# Designing a minibinder against an Immunity protein 30 domain

The target is a bacterial Immunity protein 30 domain-containing protein, possibly just one domain of it. Its binding site is mostly helical, with hydrophobic side chains bordered by polar and acidic ones. Every structure and binding effect here comes from computation, not experiment.

Target sequence: MKWNANLLQFFQKLTYNLVDYISDKDYKEFVRESLKLSSQALANNSVISPDILYGRLENLDEYDILTFMELDKETNPLVWSCIANCFALICYHLYQQSGEKYLPQIIESVDEETIEAYVSSYQQLIAENQKLADQLLALDLETILNDPLVDNYFGRAEIKND

Starting binder, 80 residues: SREEREELLKLLMESEAIEEFIEEIKKAAEEGDNERLKEIVKAAKGKNGIEFIIAAAEYLKKKGDPATLLIFAIALAMSQ

The binder initially docks mainly through helix 5, whose L70, A73 and I74 surround target F10. Helices 1 and 4 reach target Y153. Each mutant is made from, and compared with, the best design so far.

## A to Y at position 73

This swap in helix 5 is predicted to be helpful. Alanine touches only target F10, whereas tyrosine also reaches L136, L139, L141 and F154, and the binder shifts its pose. The ring probably fills hydrophobic space that a methyl group leaves empty. Y73 is carried forward.

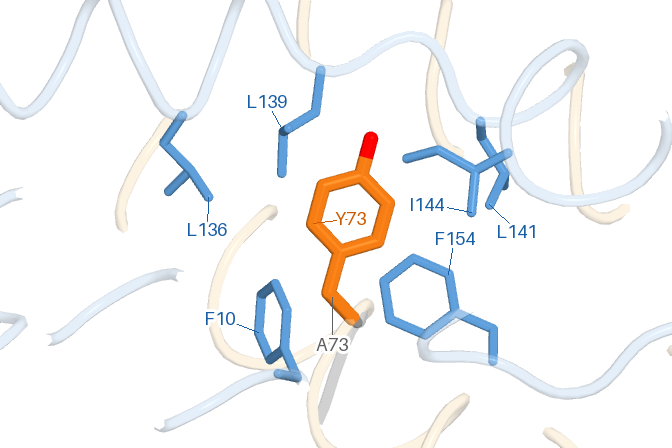
A to Y at position 73 near target F10, L139 and L141, with the old side chain gray, the new one orange and target residues blue. Here and below, any dashes link polar atoms that lie close in one sampled model; only those that persist from model to model count as bonds in the text.

## L to V at position 70, I to V at 71, M to G at 78

Together these helix 5 swaps leave predicted affinity about level. V70 keeps target Y122 but trades F10 and Q123 for L14 and L136, while position 71 stays peripheral. G78 gives up packing against target L7 and hydrogen-bonds to N4 through its backbone. Gains and losses may cancel, and none of the swaps is kept.

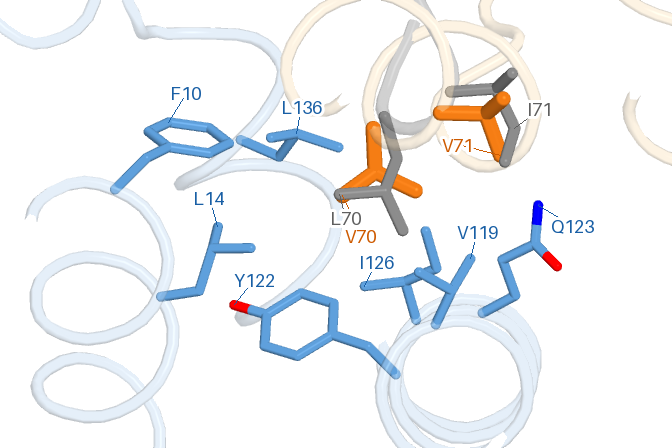
L to V at position 70 and I to V at 71, near target F10, L14 and Y122.

## R to K at position 5, K to R at 61, A to L at 67

The predicted effect is neutral. In a shifted pose, position 5 in helix 1 exchanges a salt bridge with target E142 for contact with Y153. In helix 4, R61 hydrogen-bonds to the backbone of target L137 instead of L139, and in helix 5, L67 rests against target Q123 and I126. The set is dropped.

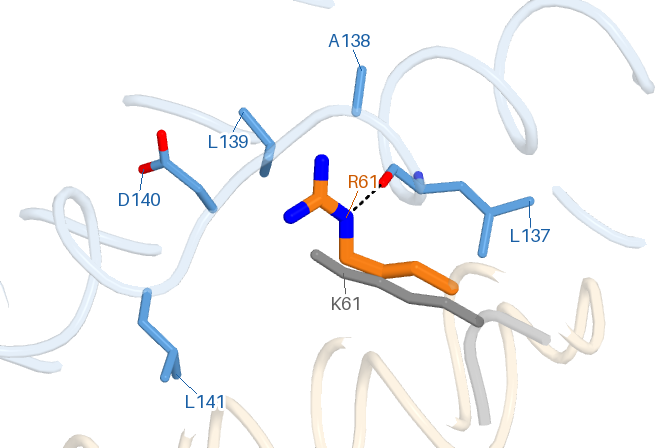
K to R at position 61, beside target L137, L139 and D140.

## Y to F at position 73

Removing the hydroxyl is predicted to be harmless. Phenylalanine keeps target F10 and L141 and gains I144, though it loses L136, L139 and F154. This suggests that the ring supplies most of the benefit. Y73 stays.

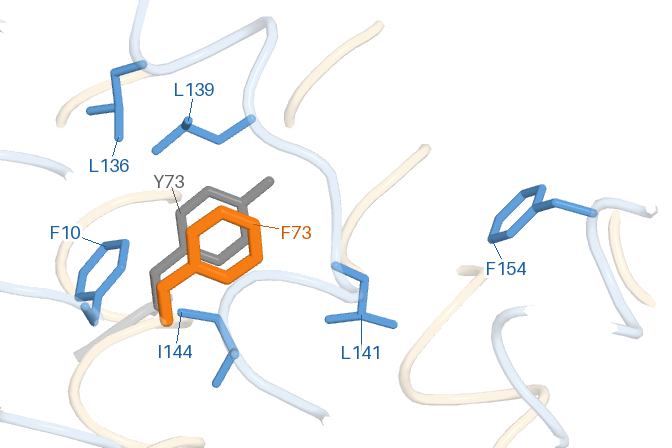
Y to F at position 73, among target F10, L141 and I144.

## A to G at position 67, I to P at 74, Q to K at 80

This mutant is expected to be a much weaker binder and is discarded. G67 makes a backbone hydrogen bond to target Q123, P74 loses F10 while retaining L7, F11 and V119, and the terminal K80 finds no lasting partner. Proline cannot donate a backbone hydrogen bond, so it may distort helix 5, although no swap is isolated here.

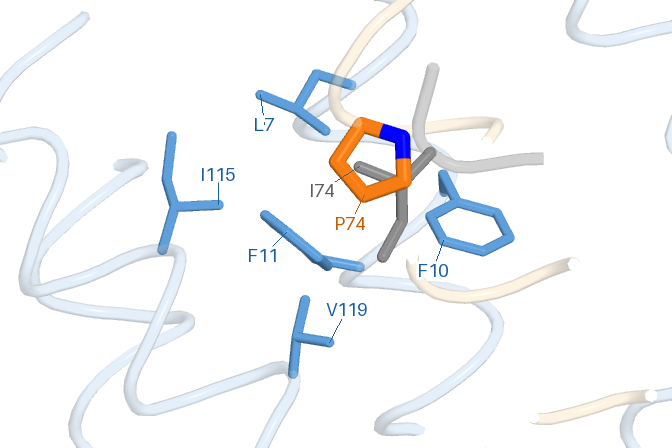
I to P at position 74, facing target L7, F11 and V119.

## I to T at position 74

Predicted affinity rises. Threonine keeps target F11 and V119 but lets go of L7 and F10, so local packing does not explain the gain. The smaller side chain may let the binder settle differently: the pose shifts, and binder R2, L9 and N34 pick up target E158, Y153 and E116, respectively, as some other contacts lapse. T74 joins Y73 in the best design so far.

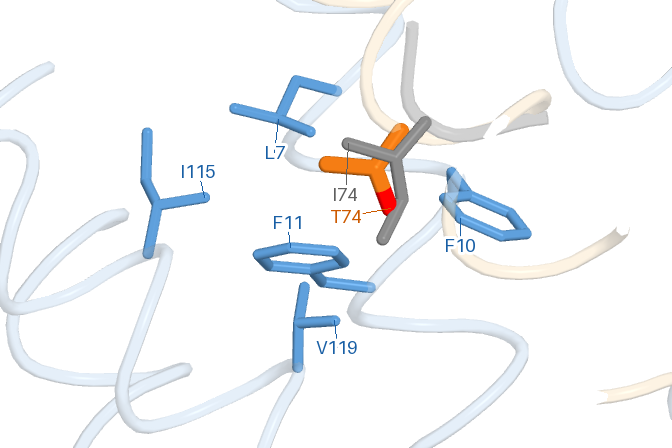
I to T at position 74, with target L7, F10, F11 and V119.

## Q to S at position 80

Shortening the last residue makes little predicted difference. Glutamine lies against target L145, while serine only grazes it, N4 and N6. The chain end probably contributes little, and Q80 remains.

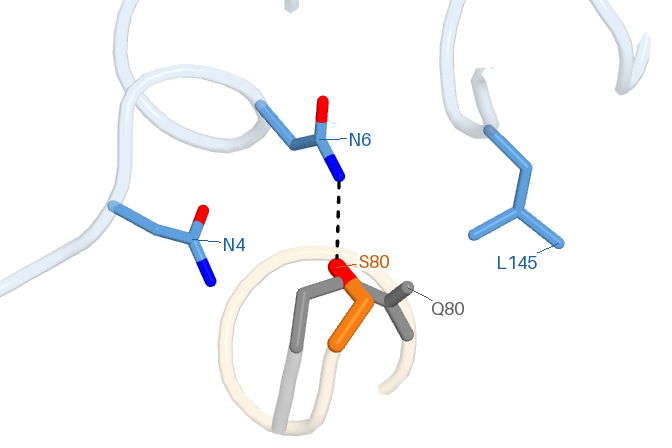
Q to S at position 80, near target N4, N6 and L145.

## G to S at position 64, Y to K at 73, M to Y at 78

The predicted effect is strongly negative, and the mutant is set aside. Loop position 64 skims target L137 either way. Y78 gains target W3 and a hydrogen bond to E112 but loses L7. K73 retains target F10 and I144, yet loses L141 and L139, including the backbone hydrogen bond to L139 that tyrosine makes in this pose. Putting a charge in that hydrophobic pocket is the likeliest cause, though the other swaps could contribute.

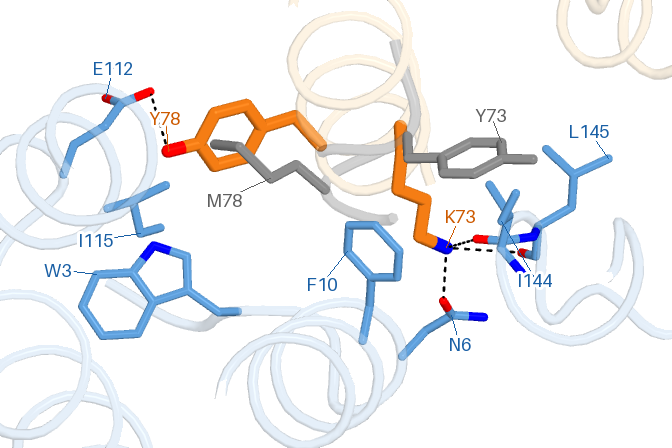
Y to K at position 73 and M to Y at 78, with target W3, F10, E112 and I144.

## I to L at position 53

Predicted affinity holds steady after this helix 4 swap. Leucine draws back from target L141, which binder L76 now contacts, perhaps in compensation. I53 is retained.

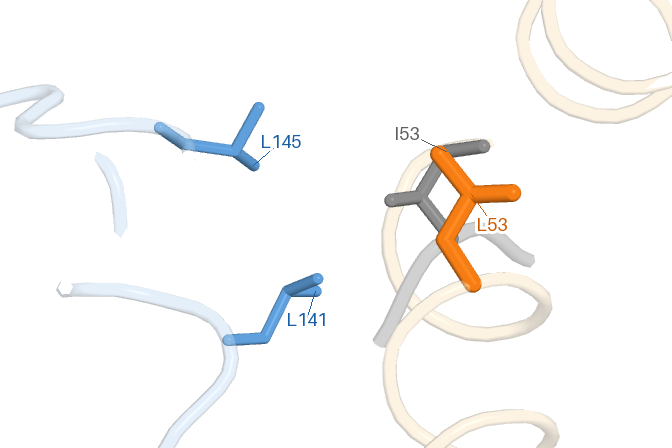
I to L at position 53, beside target L141 and L145.

## R to F at position 2

This helix 1 swap is predicted to be harmless. Arginine's salt bridge with target E158 disappears, and phenylalanine finds no consistent contact. That bridge therefore seems dispensable, but with nothing gained, R2 stays.

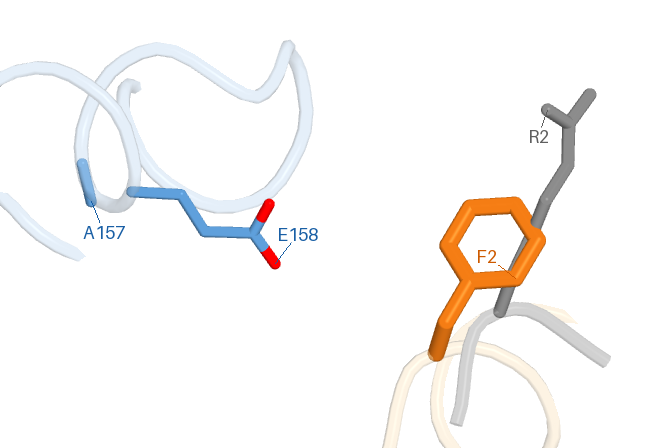
R to F at position 2, near target A157 and E158.

## E to Q at position 58

Removing this helix 4 charge has no clear predicted effect. Both side chains merely brush target F154, which may explain the indifference. The swap is not kept.

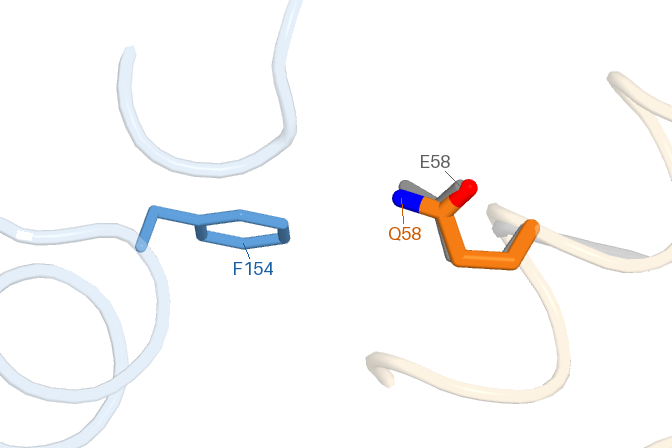
E to Q at position 58, next to target F154.

## P to G at position 66, L to Q at 76, A to G at 77

Predicted affinity falls, so these helix 5 swaps are dropped. P66 nestles against target I126, A133, L136 and L137, a patch that glycine hardly reaches. Polar Q76 keeps target L145 but loses I144, and G77 loses L7 while still hydrogen-bonding to N4. Thinner hydrophobic packing and a more flexible helix are plausible causes, but the swaps cannot be judged separately.

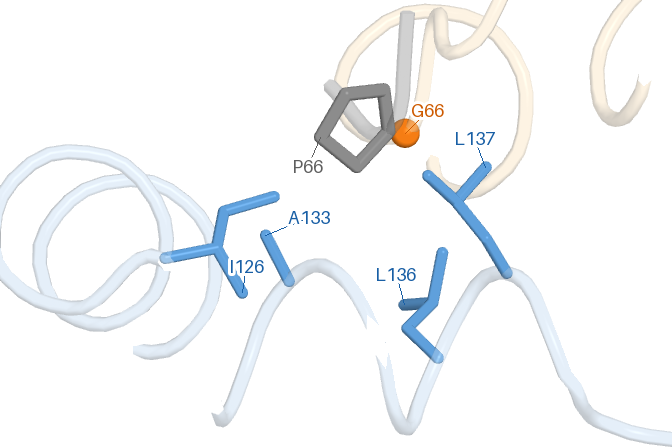
P to G at position 66, facing target I126, A133, L136 and L137.

## A to G at position 67

On its own, this swap leaves predicted binding much as it was, despite losing the backbone hydrogen bond to target Q123. A67 stays. Although the background now differs, the result points away from G67 as the cause of the earlier drop with P74 and K80.

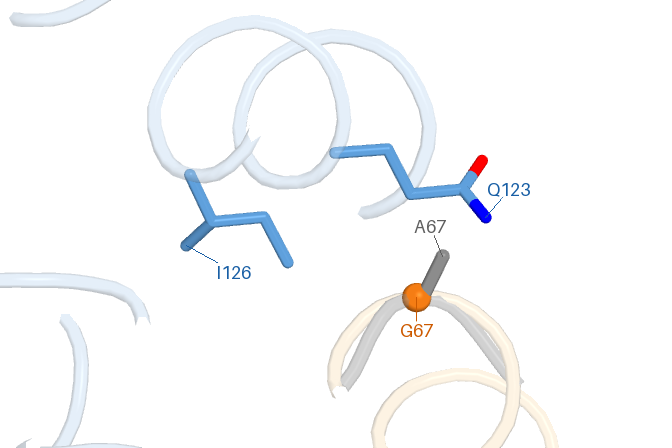
A to G at position 67, beside target Q123 and I126.

## N to Y at position 48, P to A at 66, A to L at 77

This mutant is expected to be a stronger binder, and all three swaps are carried forward. Position 48, in helix 3, has no persistent target contact before or after. A66 keeps target A133 and L137 but loses I126 and L136. L77 preserves alanine's contacts with target N4 and L7 and extends to N6, F10 and I144. Leucine filling this largely hydrophobic space is an attractive explanation, though it is never tested alone.

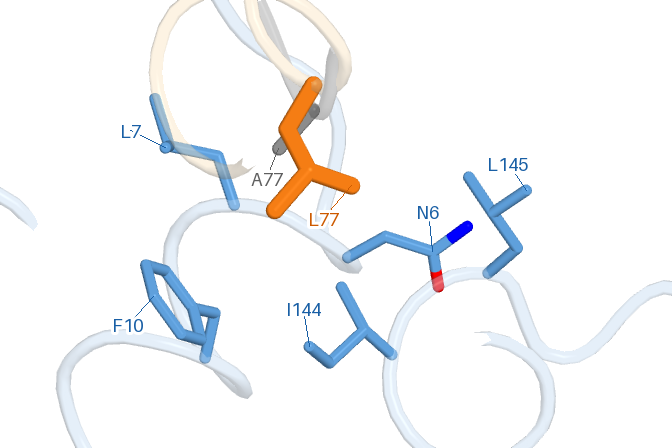
A to L at position 77, among target N6, L7, F10 and I144.

## L to Y at position 76

The predicted effect is negligible. Leucine now only skirts target L141 and L145, whereas tyrosine leans on L141. Binder I54 meanwhile loses target L141 and F154, so the ring may simply redistribute packing. L76 remains.

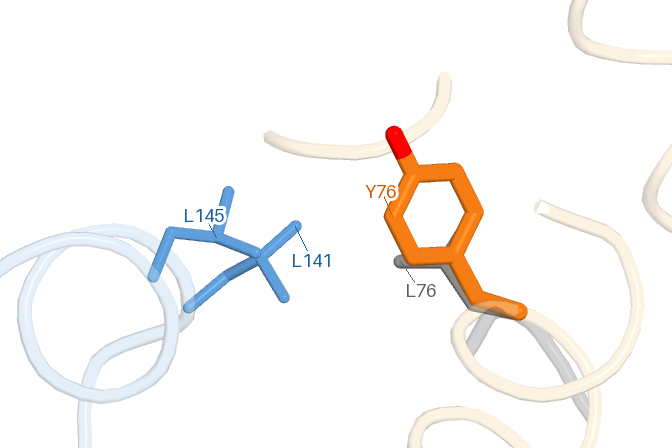
L to Y at position 76, near target L141 and L145.

## A to S at position 67

Predicted affinity hardly moves. Serine hydrogen-bonds to target Q123, but alanine already does so through its backbone, so the hydroxyl probably adds little. A67 is kept.

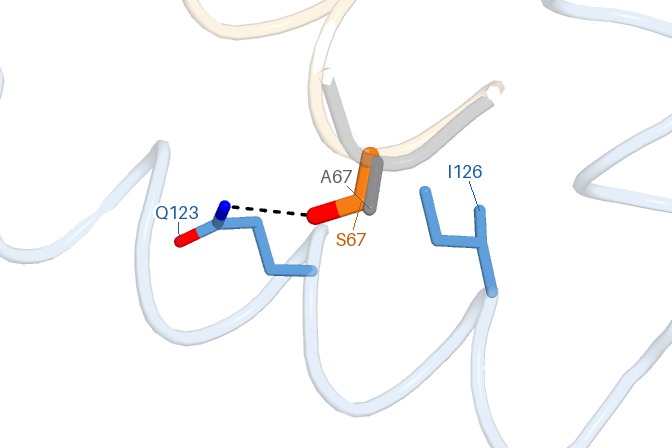
A to S at position 67, with target Q123 and I126.

## The overall best design

The best design carries Y48, A66, Y73, T74 and L77. It is predicted to bind far better than the starting design, with a confidently modelled interface.

Final sequence: SREEREELLKLLMESEAIEEFIEEIKKAAEEGDNERLKEIVKAAKGKYGIEFIIAAAEYLKKKGDAATLLIFYTALLMSQ

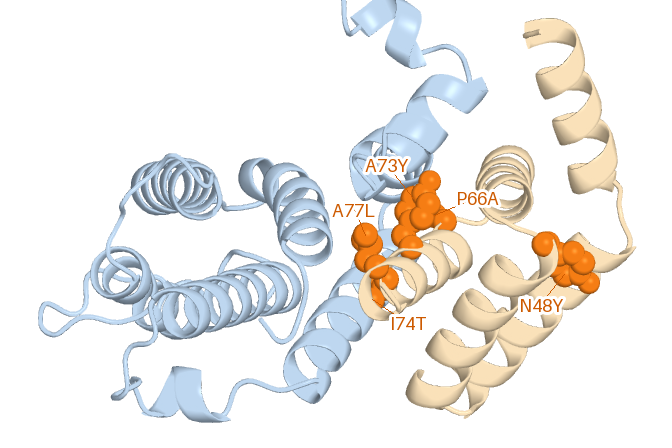
The final complex, with the target pale blue, the binder pale orange and side chains that differ from the start as orange spheres.

## What this target wants from a binder

The predictions favor an intact helix 5 laid across the hydrophobic surface around target F10. Binder position 73 prefers an aromatic ring, tyrosine or phenylalanine, against target F10, L141 and I144. At 74, threonine beside target V119 is favored over isoleucine. Leucine at 77 and alanine at 66 appear suitable, though the evidence for both comes from one combined mutant. Hydrophobic L70 and M78 complete this face.

In supporting roles, binder I54 covers target L141, Y153 and F154, while K61 and K38 form modelled salt bridges with target D140 and E112, respectively. Binder positions 2, 53, 58, 67 and 80 tolerate the single swaps tried, as does 76 with tyrosine.

The predictions argue against lysine at 73, proline at 74, and trimming 66 and 77 to glycine while making 76 polar, although each warning rests on a mutant with several swaps.